Changes to a nanobody modelled against the toxin RelE

The target was the addiction module toxin RelE from Selenomonadaceae: MISFPLFTELEAKRDTINAKFHRETEPQLIERFQQFGFVPRDGEDPHYMSLKEKSTGNLYLLTCSAYEITIMFEHIRTGEAIKICEISNFALSAHTIMNIVIASIDSWLQYGVVYDYRKAQNFEDYLMK

The starting nanobody, numbered sequentially along its chain, was: QVQLQESGGGLVQAGGSLRLSCAASGTTISGYAMGWYRQAPGKEREFVATIRINGRTDYADSVKGRFTISRDNAKNTVYLQMNSLKPEDTAVYYCAVRDLSALPSGDFVGYWGQGTQVTVSS

All structures and outcomes here are computed predictions, and binding was never measured.

The first mutant carried p.Tyr32Phe in CDR1, where the binder's tyrosine only grazed target Gln110. It ranked about level with the starting design, which remained the reference, the best design so far. Phenylalanine made the same faint contact, so the hydroxyl apparently contributed little.

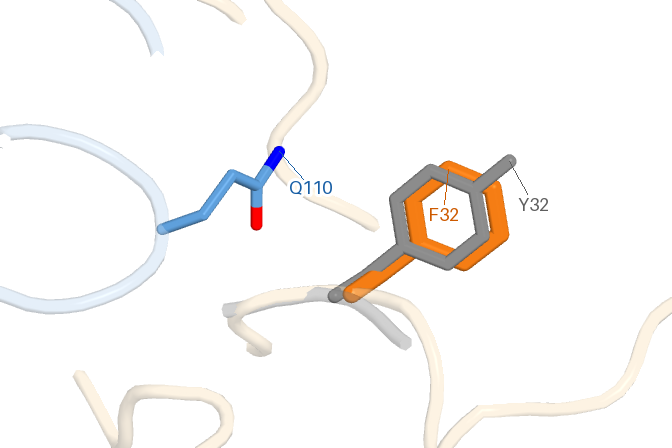
The p.Tyr32Phe change beside target Gln110, with the old side chain in gray, the new one in orange and the target in blue. Here and below, any dashes link polar atoms that lie close in one sampled model; the description keeps to bonds found in a majority of the models.

The second mutant combined p.Ala33Ile in CDR1 with p.Leu103Pro in CDR3. Ala33 lay against target Gln110 and hydrogen-bonded to it through its backbone, while Leu103 had no consistent contact. The pair ranked far lower and was dropped. The binder could not be placed reliably. Isoleucine may have crowded Gln110, or proline may have distorted the loop.

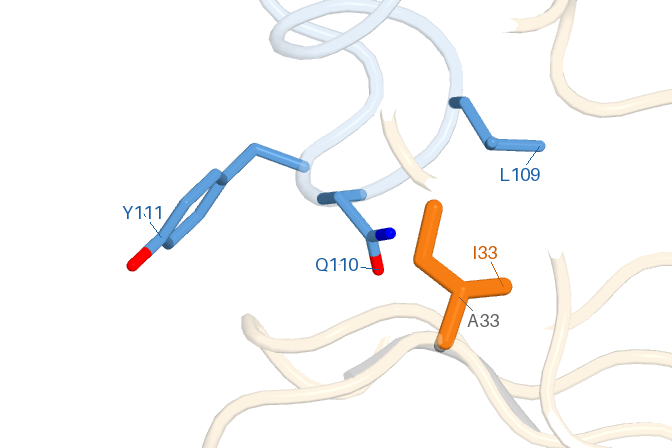
The p.Ala33Ile change, superposed on the reference pose, with target Leu109, Gln110 and Tyr111.

Next came p.Leu100Met and p.Asp107Gln, both in CDR3. Leu100 rested on target Ile102, Ile105 and Asp106, and Asp107 hydrogen-bonded to the side chain and backbone of target Ser55. Together they were computed to be strongly unfavorable, and the reference stood. The binding mode became uncertain. A hydrophobic contact and a polar anchor had been disturbed at once, so either could have been responsible.

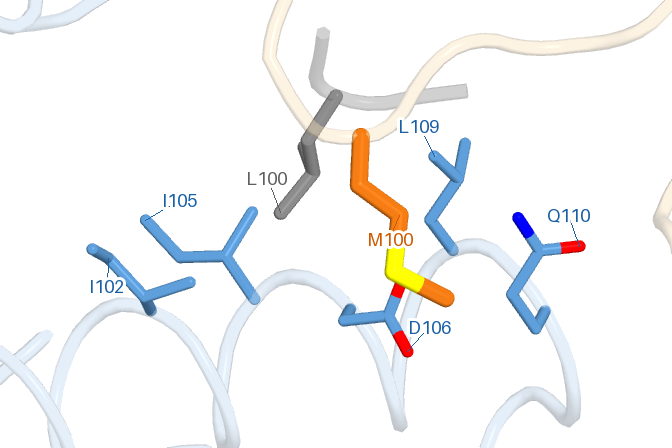
The p.Leu100Met change, superposed on the reference pose, with target Ile102, Ile105, Asp106 and Leu109.

Another CDR3 mutant paired p.Asp107Tyr with p.Phe108Asn. Beside the aspartate's bonds to target Ser55, Phe108 lay among target Leu51, Glu53, Tyr60 and Leu109. This mutant ranked much lower and was discarded. No dependable complex emerged. Tyrosine probably could not reproduce the bonds of a compact carboxylate, although its effect could not be separated from that of the asparagine.

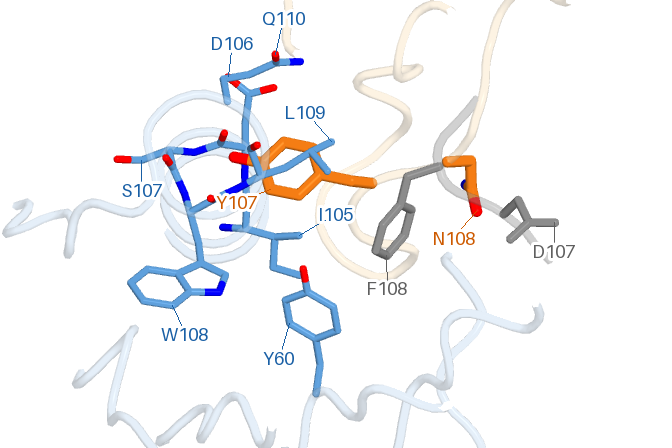
The p.Asp107Tyr and p.Phe108Asn changes, superposed on the reference pose, with target Tyr60 and Ile105 through Gln110.

The change p.Ile53Asn in CDR2 was then tried with p.Leu100Phe. Ile53 made a backbone-to-backbone hydrogen bond with target Gln110 and leaned on Gln110 and Tyr111, while Leu100 covered the target's Ile102, Ile105 and Asp106. The combination was computed to be very unfavorable and was not kept. Its placement was unreliable, perhaps because asparagine gave up nonpolar contact or because phenylalanine was too bulky.

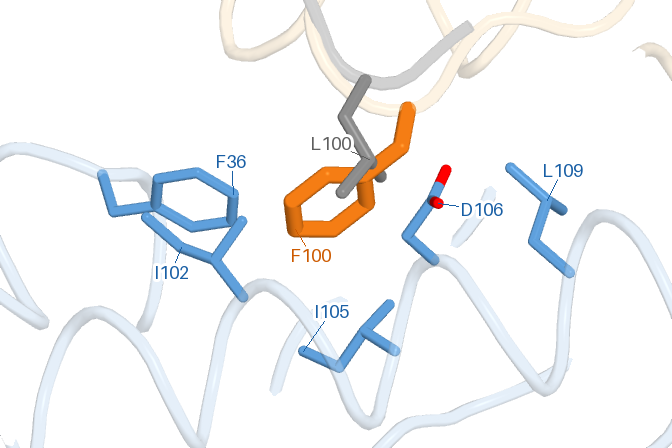
The p.Leu100Phe change with target Phe36, Ile102, Ile105, Asp106 and Leu109.

A single change, p.Ile53Tyr, replaced the same isoleucine against target Gln110 and Tyr111. It ranked far below the reference, which was retained. The model settled on no convincing arrangement. A large ring plausibly did not fit where the neighboring backbones approached closely enough to hydrogen-bond.

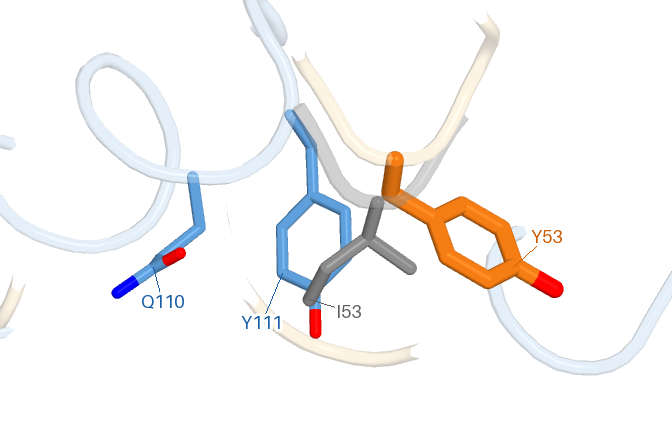
The p.Ile53Tyr change with target Gln110 and Tyr111.

The following mutant joined p.Arg52Ile in CDR2 to p.Leu103Phe. Arg52 hydrogen-bonded to the backbone of target Trp108 and Leu109 and lay along Gln110 and Tyr111, whereas Leu103 had no lasting partner. It ranked higher and became the reference, carrying both changes forward. Ile52 kept only the contact with Tyr111, Phe103 brushed target Phe36, and binder Asp58 now pressed against target His75. The arginine's bonds were evidently dispensable in this combination. Added nonpolar contact may have compensated, but neither change could be credited alone.

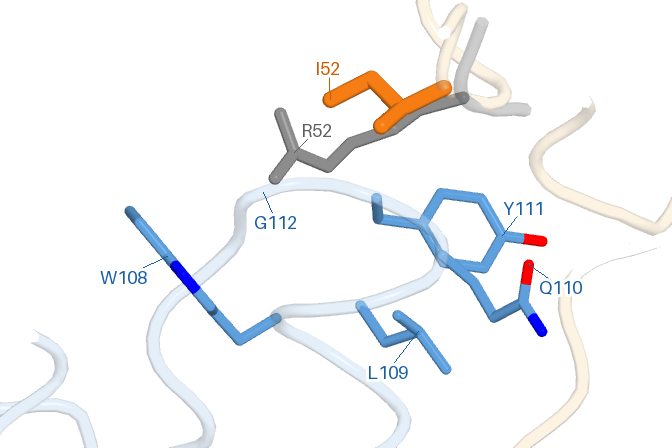
The p.Arg52Ile change with target Trp108 through Gly112.

On this background, p.Tyr32Ser was combined with p.Arg98Tyr in CDR3. Tyr32 skimmed target Gln110, while Arg98 formed a salt bridge with target Glu53 and a hydrogen bond from its own backbone to Gln110. The computed effect was strongly unfavorable, so neither was adopted. The complex was poorly defined. Loss of the salt bridge was a likely cause, though removing the ring at position 32 could also have unsettled the binder's loops.

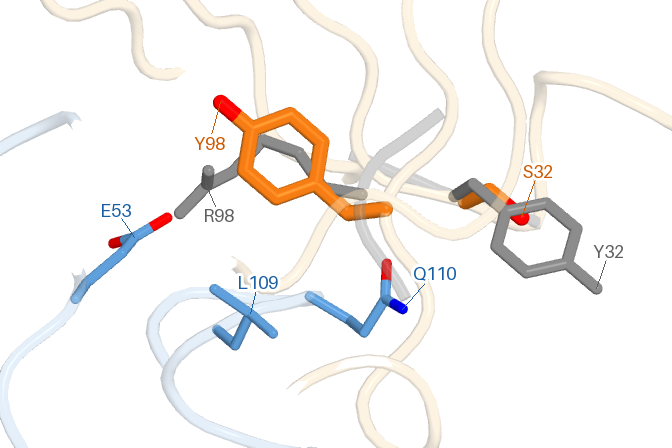
The p.Arg98Tyr and p.Tyr32Ser changes with target Glu53, Leu109 and Gln110.

With p.Ile53Met, the isoleucine against target Gln110 and Tyr111 became a flexible, unbranched residue. The mutant ranked lower and was set aside. Methionine preserved both contacts and the backbone bond, while contact with target Arg77 passed from binder Asp61 to Phe47. These contacts did not clearly explain the decline. Taken with the tyrosine result, it suggested a preference for a compact, branched hydrophobic side chain.

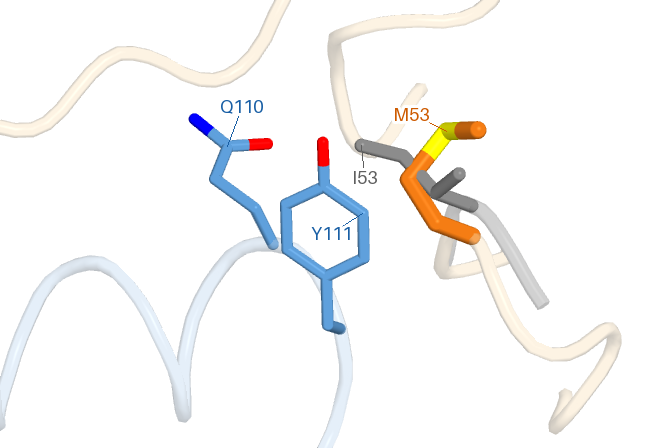
The p.Ile53Met change with target Gln110 and Tyr111.

In CDR2, p.Asp58Pro replaced an aspartate that lay against target His75, hydrogen-bonded to it and formed a salt bridge with target Arg77. This was computed to be highly unfavorable, leaving the reference in place. No trustworthy pose was obtained. Proline could supply neither polar interaction and, lacking a backbone NH, may also have disrupted the binder's strand.

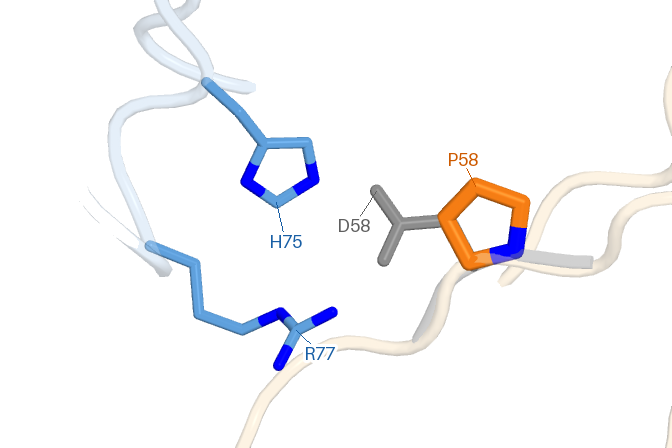
The p.Asp58Pro change, superposed on the reference pose, with target His75 and Arg77.

The change p.Asn54Asp altered a CDR2 residue that hydrogen-bonded to the backbone of target Tyr111. It ranked lower and was not carried on. Asp54 retained only a glancing contact, probably because a carboxylate cannot donate a hydrogen bond to a backbone carbonyl as an amide can. CDR3 shifted too: binder Gly106 lost its backbone bond with target Lys54, and Asp107 bonded to that backbone instead while loosening its fit against Ser55.

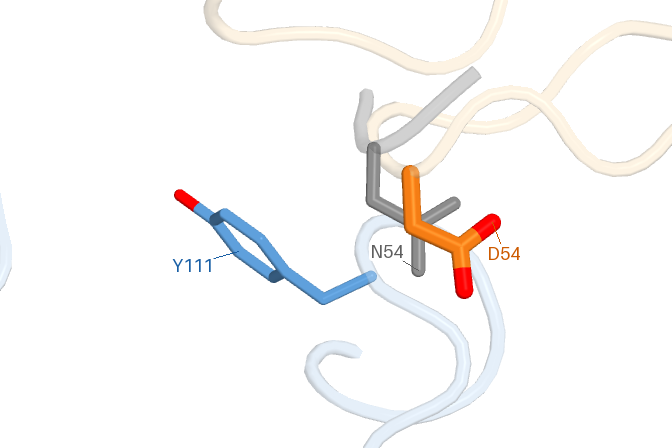
The p.Asn54Asp change with target Tyr111.

Next, p.Asp107Thr was made alone. The aspartate held the side chain and backbone of target Ser55, although it sat near the like charge of target Glu53. The mutant fell far down the ranking and was dropped. Its position on the target was uncertain. Any relief from charge repulsion was apparently outweighed by losing the carboxylate's bonds, which could also account for the earlier glutamine and tyrosine mutants.

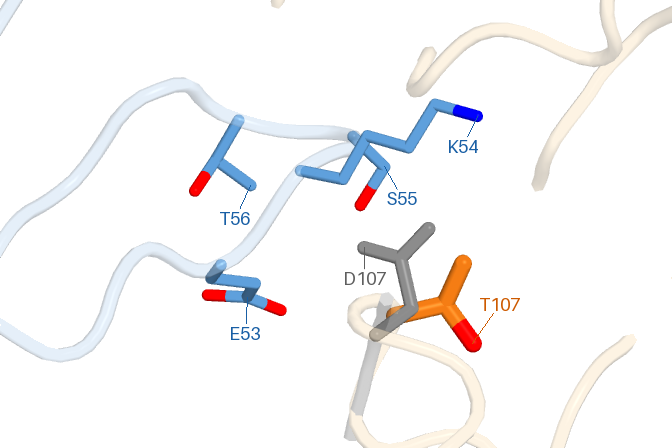
The p.Asp107Thr change with target Glu53, Lys54, Ser55 and Thr56.

Two CDR3 aspartates were then replaced through p.Asp99Asn and p.Asp107Ser. Asp99 lightly touched target Leu109 and Gln110, and Asp107 was bonded to target Ser55. The result was computed to be strongly unfavorable, and the reference was unchanged. Asn99 kept its faint contacts, but Ser107 merely grazed Glu53 and Ser55, with the hydrogen bonds gone. That again pointed toward position 107, without excluding a contribution from position 99.

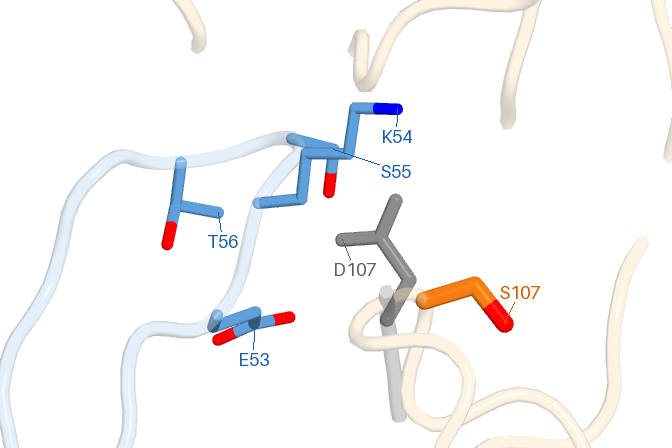
The p.Asp107Ser change with target Glu53, Lys54, Ser55 and Thr56.

The change p.Tyr59Trp enlarged a CDR2 residue whose backbone hydrogen-bonded to target Arg77. The ranking was essentially unmoved, and tyrosine was kept. Trp59 had only marginal contact with Arg77, without the bond. Neither that bond nor the identity of the ring seemed to matter much.

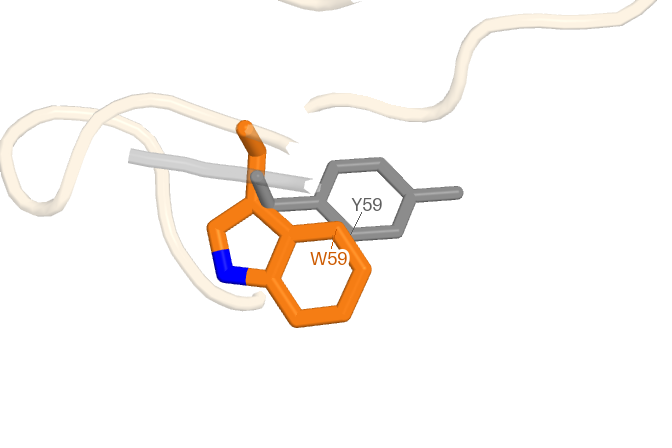
The p.Tyr59Trp change, with no target residue near enough to be drawn.

With p.Phe108Asp, a charged side chain replaced the CDR3 ring lying among target Leu51, Glu53, Tyr60 and Leu109. This mutant ranked higher and took over as the reference. Asp108 lay against Glu53 and Ser55, hydrogen-bonding to the backbone of target Lys54 and Ser55 and to the serine side chain. Binder Tyr37 also gained a bond to Ser55, Phe103 reached Glu53, and Phe47 met target Arg77. In exchange, binder Asp61 lost its salt bridge with Arg77, and Leu100 lost contact with target Ile105.

A carboxylate is well suited to accepting bonds from a loop's backbone amides and a serine hydroxyl, and these probably outweighed both the lost ring and the nearby negative charge of Glu53. The earlier asparagine at this position was no counterexample, since that mutant had also lost Asp107.

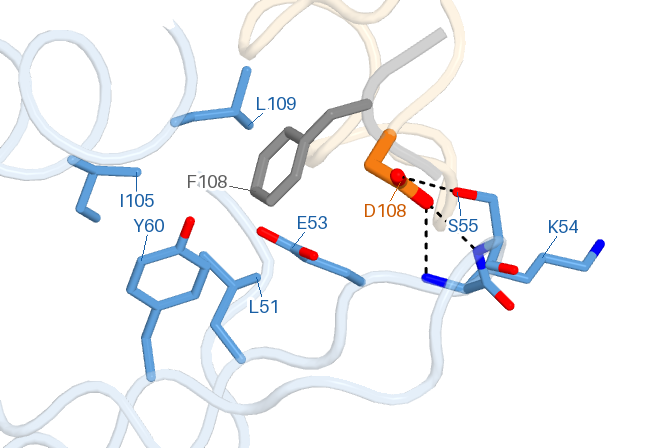
The p.Phe108Asp change with target Leu51, Glu53, Lys54, Ser55, Tyr60 and Leu109.

The change p.Leu100Ile followed, at a leucine that now touched target Phe36 and Asp106. It was computed to be favorable and was carried into a new reference. Ile100 kept both contacts and recovered the one with target Ile105. Branching closer to the backbone presumably suited the shape of this largely hydrophobic helical surface.

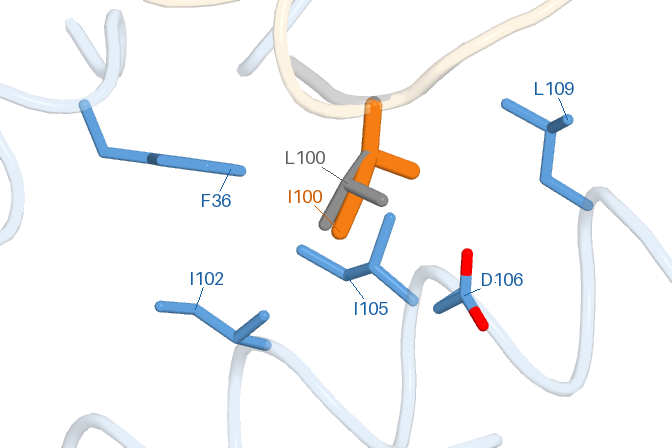
The p.Leu100Ile change with target Phe36, Ile102, Ile105, Asp106 and Leu109.

In another CDR3 mutant, p.Ile100Glu accompanied p.Gly106Ile. Ile100 sat against target Phe36, Ile105 and Asp106, while Gly106 only just reached target Lys54. The pair ranked far lower and was rejected. The model could not dock it with any certainty. Glutamate would have put a charge on a hydrophobic patch beside an aspartate, and isoleucine may have prevented a loop conformation that needed glycine, but the two effects were not separated.

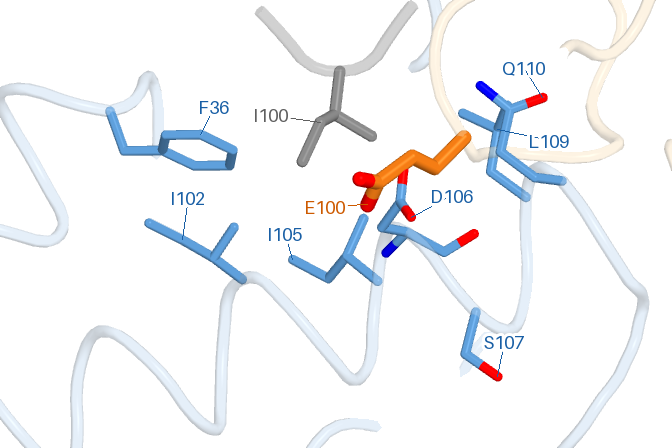
The p.Ile100Glu change, superposed on the reference pose, with target Phe36, Ile102, Ile105, Asp106 and Leu109.

The best design overall therefore carried p.Arg52Ile, p.Leu100Ile, p.Leu103Phe and p.Phe108Asp. It ranked far higher than the start, and its interface was predicted with confidence. Its sequence was: QVQLQESGGGLVQAGGSLRLSCAASGTTISGYAMGWYRQAPGKEREFVATIIINGRTDYADSVKGRFTISRDNAKNTVYLQMNSLKPEDTAVYYCAVRDISAFPSGDDVGYWGQGTQVTVSS

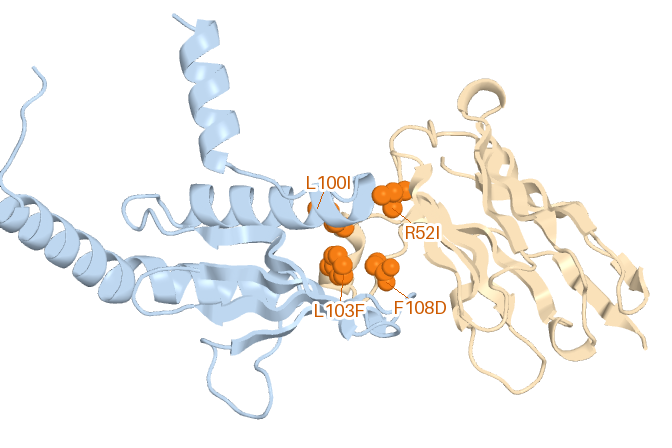
The final complex, with the target in pale blue, the binder in pale orange and the side chains that differ from the start as orange spheres.

The predictions favored a binder that met this target's helices with well-fitted hydrophobic side chains. Isoleucine suited binder position 100, against target Phe36, Ile105 and Asp106, and position 53, against Gln110 and Tyr111. Ile52 and Phe103 were favored as a pair, with the former on Tyr111 and the latter finally nestled among target Phe36, Leu51, Glu53 and Leu109. Binder Ala33, Ile53 and Arg98 all held Gln110 through their backbones.

Around those contacts, the predictions favored specific polar partners: an amide at binder position 54 for the backbone of target Tyr111, aspartate at 58 for His75 and Arg77, and aspartate at 108, assisted by Tyr37, for the Lys54 and Ser55 loop. Arg98 paired with target Glu53, though it was never changed alone. Every mutant that replaced Asp107 ranked far lower, but all preceded Asp108, which had taken over the bonds to Ser55 in the final model.

The changes to avoid, by these predictions, were a ring or a long flexible chain at binder position 53, an acid at 54, proline at 58, and removal of the carboxylate serving target Ser55. A charge at position 100 was also suspect, though tested only in a pair. Conservative aromatic swaps at positions 32 and 59 made little computed difference.